# Nanobody substitutions against an HTH hxlR-type domain-containing protein

The target is a bacterial HTH hxlR-type domain-containing protein.

Target sequence: MKDFFFVCPVETTLNLIGNKWKFLIIRDLLQGTKRFGELKKSIGASKNQSISQNVLTQNLRELEEAKLITRKVYAEVPPRVEYSLTPLGFTLQSVLTSLESWGRSYQNL

Starting nanobody, numbered sequentially along the chain: EVQLVESGGGLVQAGGSLRLSCVASGITEPLKLQAWYRQPPGNERDWVATILGDITSYADSVKGRFTVSRDNAKNTLYLQMNSLEPEDTATYYCWDEKNDIWGQGTLVTVSS

All structures and binding outcomes described here come from computational prediction rather than measurement.

## Step 1: Leu33Ile, Thr50Asp and Trp95Leu

In the starting nanobody, Leu33 of CDR1 packs against the target's Leu88, and Trp95 of CDR3 against its Pro87. Thr50, in CDR2, hydrogen-bonds to the Pro87 backbone and rests on Pro87 and Thr91.

With all three replaced, the design underperforms in silico, and the prediction cannot place it reliably on the target. Burying a charged aspartate near proline could be costly, as could losing the broad tryptophan ring, but these effects cannot be separated.

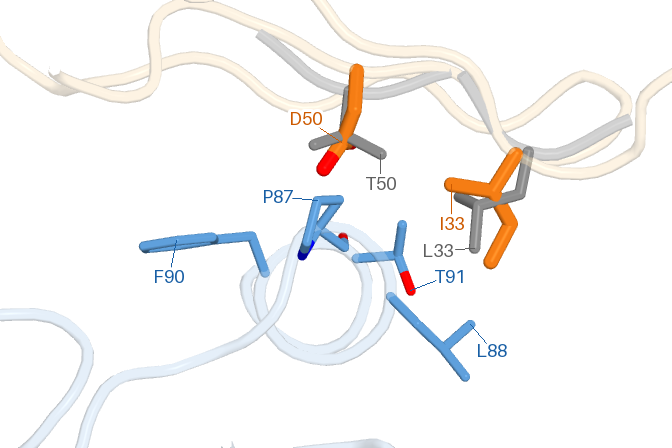
Thr50Asp and Leu33Ile laid onto the earlier design's pose near target Pro87, Leu88, Phe90 and Thr91, with old side chains in gray, new ones in orange and target residues in blue. Dashes in these pictures mark polar contacts in a single prediction; the description keeps to bonds found in a majority of the models.

## Step 2: Thr50Arg and Ile55Val

Thr50 changes again, now with its CDR2 neighbor Ile55, which also leans on the target's Thr91.

The variant is predicted to bind more weakly than the starting design. No dependable binding arrangement emerges. Arginine may be too long and charged for threonine's place, while valine offers less surface than isoleucine.

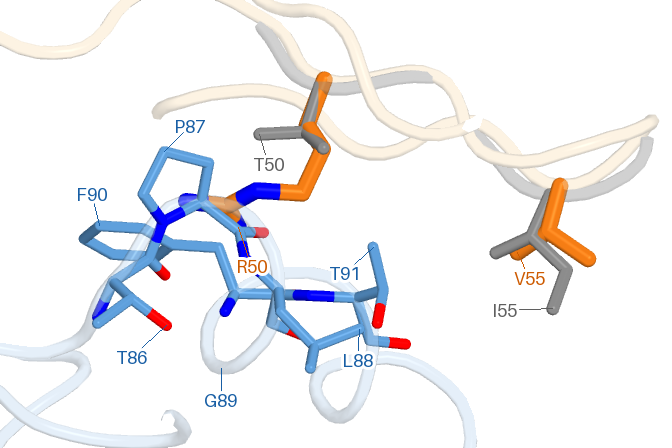
Thr50Arg and Ile55Val laid onto the earlier design's pose, beside target residues Thr86 through Thr91.

## Step 3: Leu33Tyr

This substitution puts an aromatic ring and a hydroxyl where the binder's leucine meets the target's Leu88.

It underperforms in silico, leaving the nanobody's position uncertain. Because the substitution comes alone, the loss belongs to position 33. A rigid ring probably fits this spot less well than leucine does.

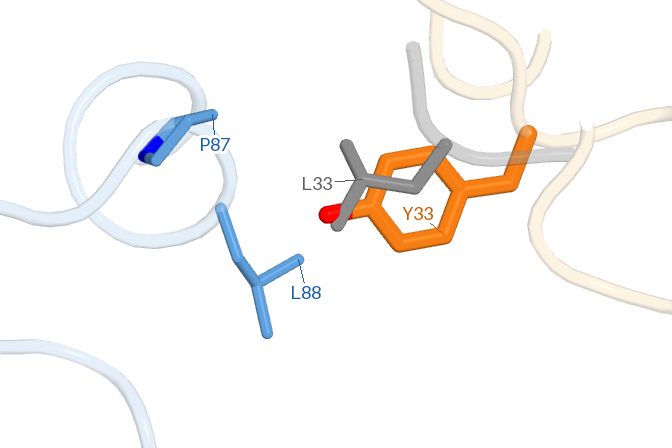
Leu33Tyr with the target's Pro87 and Leu88.

## Step 4: Leu52Val

The binder's Leu52, in CDR2, only grazes the target's Leu88 and Thr91. Valine shortens it by one carbon.

Predicted binding is weaker, and no convincing complex forms. A side chain that hardly reaches the target may lose even that contact when shortened, so a marginal contact is not necessarily dispensable.

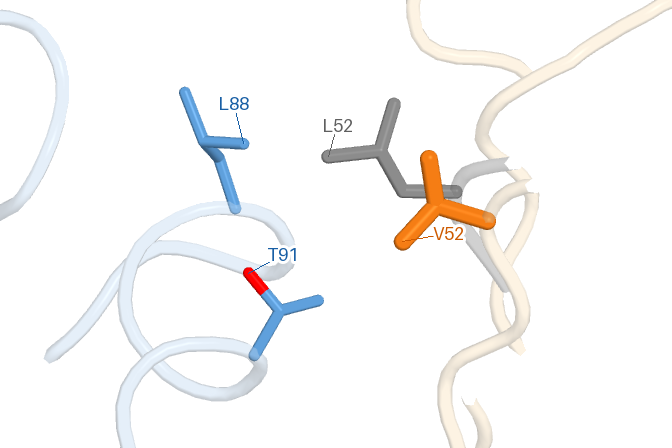
Leu52Val with the target's Leu88 and Thr91.

## Step 5: Leu33Ile and Tyr58Val

Leu33, the partner of target Leu88, becomes its isomer isoleucine. Tyr58, a CDR2 residue that brushes the target's Gln93, becomes valine.

Together they underperform the starting design in silico. With no trustworthy placement, contacts offer no explanation. Isoleucine branches closer to the backbone than leucine and may pack differently, though losing the tyrosine could matter as much.

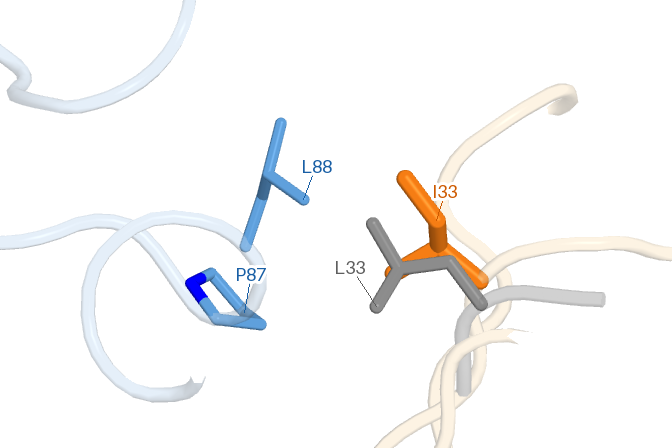
Leu33Ile with the target's Pro87 and Leu88.

## Step 6: Leu33Met

Methionine replaces the binder's leucine against target Leu88, keeping the side chain hydrophobic but making it unbranched and more flexible.

The design is predicted to bind more weakly, and where it would sit is unclear. Taken with the tyrosine result, this suggests that position 33 depends on leucine's particular shape as well as its hydrophobicity.

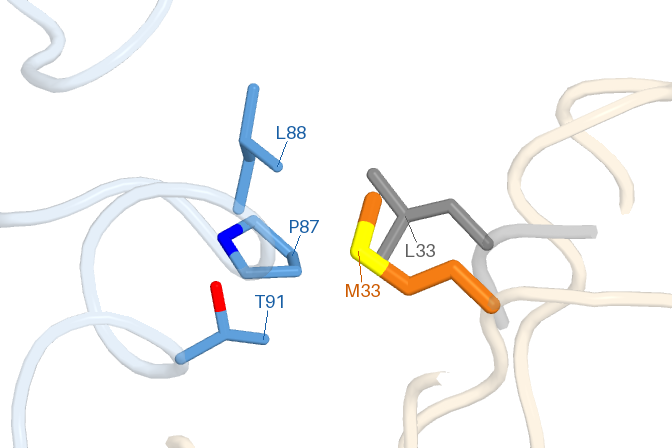
Leu33Met with the target's Pro87, Leu88 and Thr91.

## Step 7: Leu33Ile, Tyr58Trp and Trp95Glu

In the binder, Leu33 contacts target Leu88, Tyr58 lightly meets Gln93, and Trp95 covers Pro87.

The triple variant underperforms in silico and settles into no reliable orientation. Glutamate is a poor chemical match for a proline ring, but Leu33Ile appears in every variant that alters position 58 or 95, so neither position is tested independently. The starting nanobody remains the best design so far.

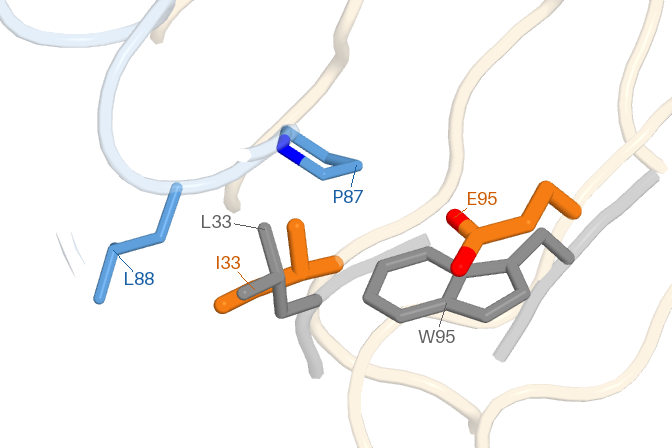
Leu33Ile and Trp95Glu with the target's Pro87 and Leu88.

## Step 8: Leu52Phe and Glu97Asp

Leu52, at the edge of contact with target Leu88 and Thr91, gains an aromatic ring. Glu97, in CDR3, has no consistent partner on the target and is shortened without changing its charge.

This pair outperforms the starting design in silico, and both substitutions are carried forward. Phe52 now packs against Leu88 and Thr91, while Asp97 still lacks a steady contact. Elsewhere, binder Ser57 gains packing against Thr91, and binder Lys63 hydrogen-bonds to target Gln93. The ring plausibly fills space that leucine left open, although the paired change prevents assigning it sole credit.

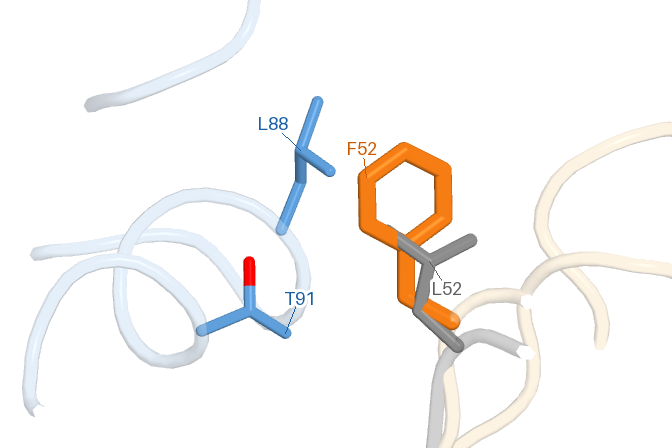
Leu52Phe with the target's Leu88 and Thr91.

## Step 9: Phe52Ile

Isoleucine replaces the binder's new phenylalanine, which lies across target Leu88 and Thr91.

The variant is predicted to bind much more weakly than the best design so far, and its placement becomes uncertain. This single change supports a role for the ring: a smaller hydrophobic side chain apparently cannot cover the same surface.

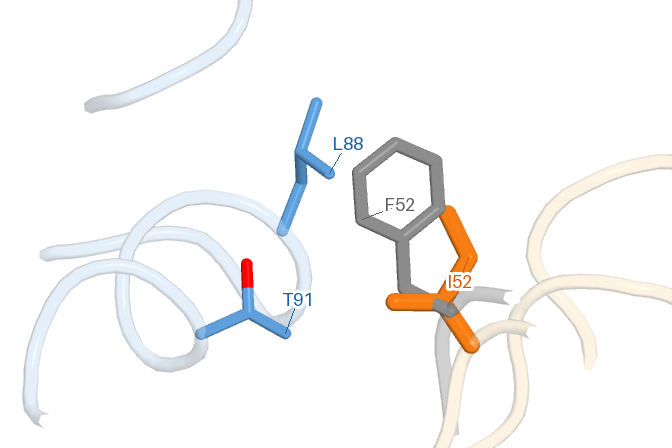
Phe52Ile with the target's Leu88 and Thr91.

## Step 10: Thr50Ala and Ile55Ser

Both binder side chains shrink. Thr50 supplies the hydrogen bond to the target's Pro87 backbone and packs against Pro87 and Thr91, while Ile55 at this stage only skims Thr91.

The result underperforms by a wide margin in silico, with no credible complex. Alanine lacks threonine's hydroxyl and serine has little hydrophobic surface, so both hydrogen bonding and packing may suffer.

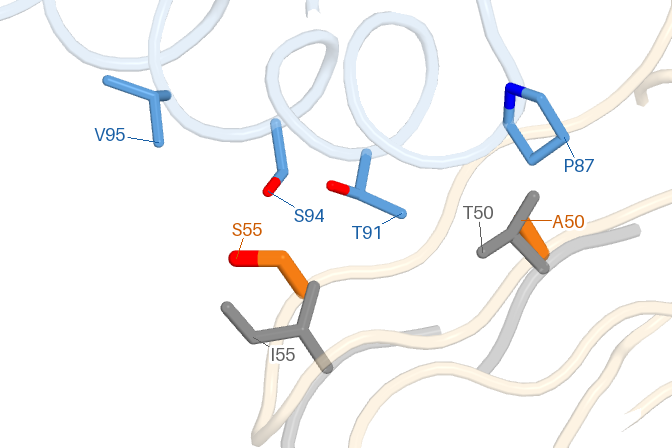
Thr50Ala and Ile55Ser with the target's Pro87, Thr91, Ser94 and Val95.

## Step 11: Ser57Ala

The binder's Ser57, in CDR2, hydrogen-bonds to the target's Phe90 backbone and to Gln93, and also packs against Thr91. Alanine removes its hydroxyl.

The design is predicted to bind more tightly, making it the best design so far. Ala57 packs against Phe90 and Thr91. The backbone of binder Tyr58 now hydrogen-bonds to Gln93, and the bond from Lys63 disappears. A hydroxyl must give up water to enter an interface, and serine's bonds may not have repaid that cost as well as a simple methyl contact does.

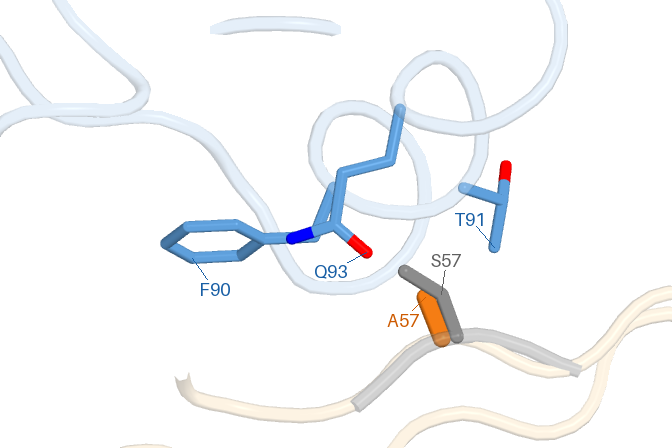
Ser57Ala with the target's Phe90, Thr91 and Gln93.

## Step 12: Phe52Asn

A small polar amide takes the place of the binder's ring on target Leu88 and Thr91.

In silico, this variant greatly underperforms the best design so far. Asn52 only grazes Leu88 and no longer reaches Thr91, while binder Ala57 shifts its packing from Thr91 to Gln93. Losing hydrophobic coverage at position 52 seems to disturb the neighboring fit too.

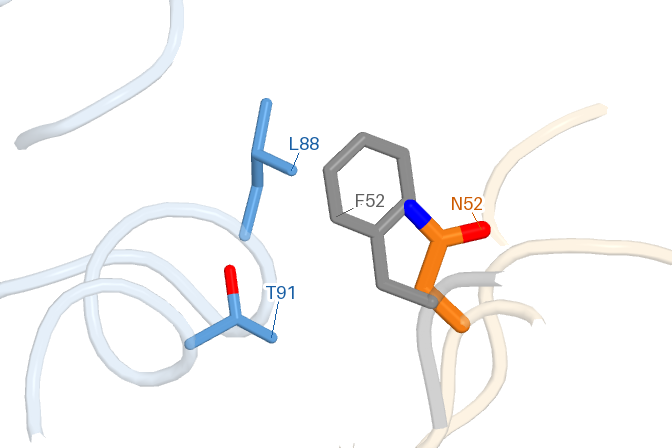
Phe52Asn with the target's Leu88 and Thr91.

## Step 13: Glu29Gly, Lys32Ile and Ala35Val

All three substitutions lie in CDR1. Glu29 and Lys32 make no lasting contact with the target, whereas Ala35 packs against its Pro87.

The combination outperforms the best design so far in silico, and all three are kept. Val35 stays on Pro87, and Gly29 and Ile32 remain without steady partners. Framework Trp47 gains contact with Pro87 as binder Tyr37 and Trp95 lose theirs, and the Tyr58 backbone bond to Gln93 is lost. Valine may fit the proline more snugly, but the other two substitutions could also help by altering the loop.

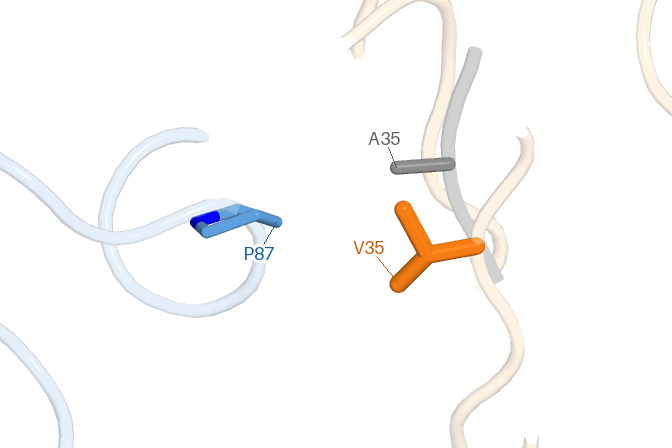
Ala35Val with the target's Pro87.

## Step 14: Leu33Phe and Phe52Thr

The binder's Leu33 and Phe52 share the target's Leu88, with Phe52 also covering Thr91. These substitutions add a ring at position 33 and remove the one at 52.

Binding is predicted to be much weaker. Phe33 still packs against Leu88, but Thr52 reaches only Thr91. A ring at 33 apparently cannot stand in for one spanning both target residues, and it may carry a penalty of its own.

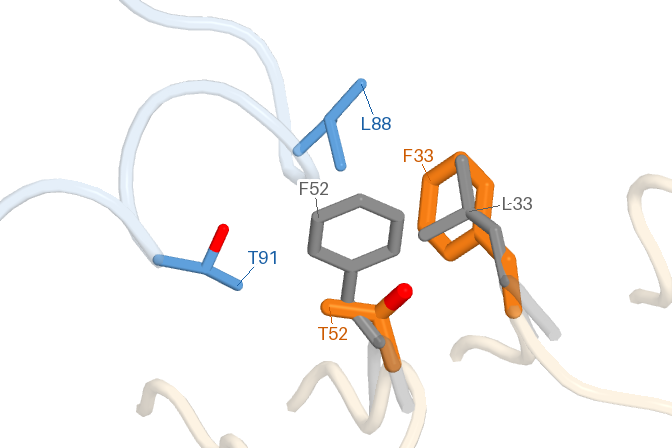
Phe52Thr and Leu33Phe with the target's Leu88 and Thr91.

## Step 15: Thr50Tyr and Ile55Asn

Binder Thr50, with its hydrogen bond to target Pro87 and packing on Pro87 and Thr91, becomes much bulkier. Ile55, packed against Thr91, becomes polar.

The pair underperforms heavily in silico, and the nanobody has no well-defined position. Tyrosine may crowd the target helix, while asparagine gives up a hydrophobic contact. Either could account for the loss.

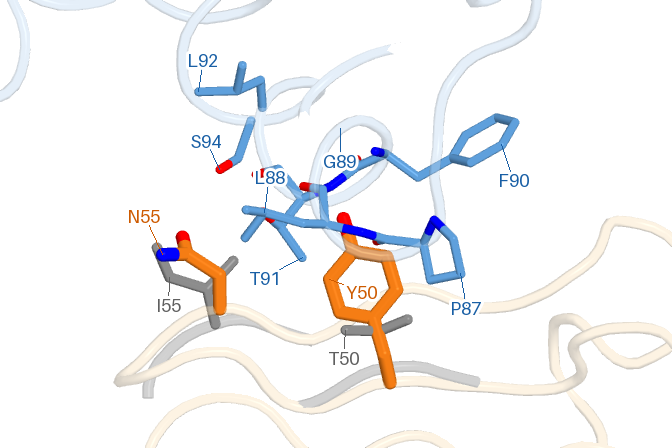
Thr50Tyr and Ile55Asn laid onto the earlier design's pose, beside target Pro87 through Leu92 and Ser94.

## Step 16: Phe52Arg, Ile55Leu and Ala57Tyr

All three binder residues pack against the target's Thr91, with Phe52 also on Leu88 and Ala57 also on Phe90.

This variant is predicted to bind far more weakly, and no reliable complex results. Arginine brings charge to a hydrophobic contact, and tyrosine may not fit where alanine sat. The effect of the milder Ile55Leu cannot be distinguished.

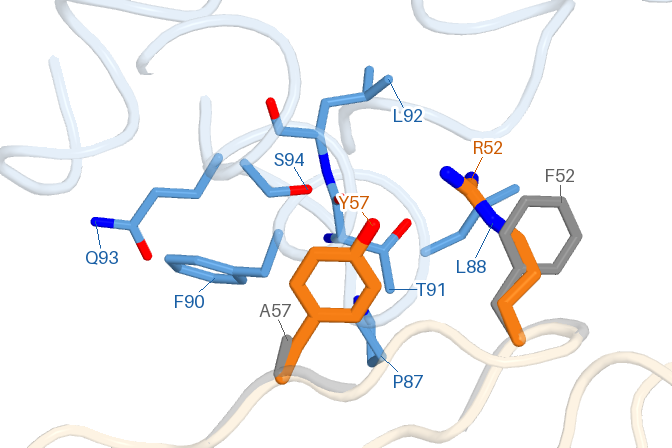
Ala57Tyr and Phe52Arg laid onto the earlier design's pose, beside target Pro87, Leu88 and Phe90 through Ser94.

## The final design

The best design overall comes from step 13 and carries Glu29Gly, Lys32Ile, Ala35Val, Leu52Phe, Ser57Ala and Glu97Asp.

Final sequence: EVQLVESGGGLVQAGGSLRLSCVASGITGPLILQVWYRQPPGNERDWVATIFGDITAYADSVKGRFTVSRDNAKNTLYLQMNSLEPEDTATYYCWDDKNDIWGQGTLVTVSS

It far outperforms the starting nanobody in silico, although confidence in its predicted interface is only moderate. In this complex, binder Asp97 forms a salt bridge with Lys67 in a target loop, a contact not seen consistently when the aspartate was introduced.

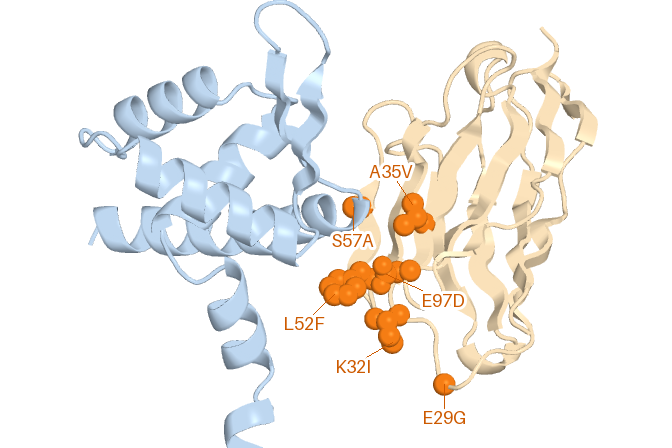
The whole final complex, with the target in pale blue, the binder in pale orange and side chains that differ from the start as orange spheres.

## What this target wants from a binder

The predictions favor close, largely hydrophobic packing on the target's helical patch of Pro87, Leu88, Phe90 and Thr91. On the binder, the clearest preferences are phenylalanine at 52, spanning Leu88 and Thr91, leucine at 33 against Leu88, and alanine rather than serine at 57, against Phe90 and Thr91.

The favored design also has Val35 on Pro87, Trp47 on Pro87 and Phe90, Thr50 hydrogen-bonded to the Pro87 backbone, Ile55 on Thr91 and Asp97 near Lys67. None of these is varied alone, so their individual importance is less certain.

The predictions argue against smaller or polar residues at 52 and against tyrosine or methionine at 33. They also disfavor every tested combination that replaces Thr50 or brings a charged side chain onto the hydrophobic patch.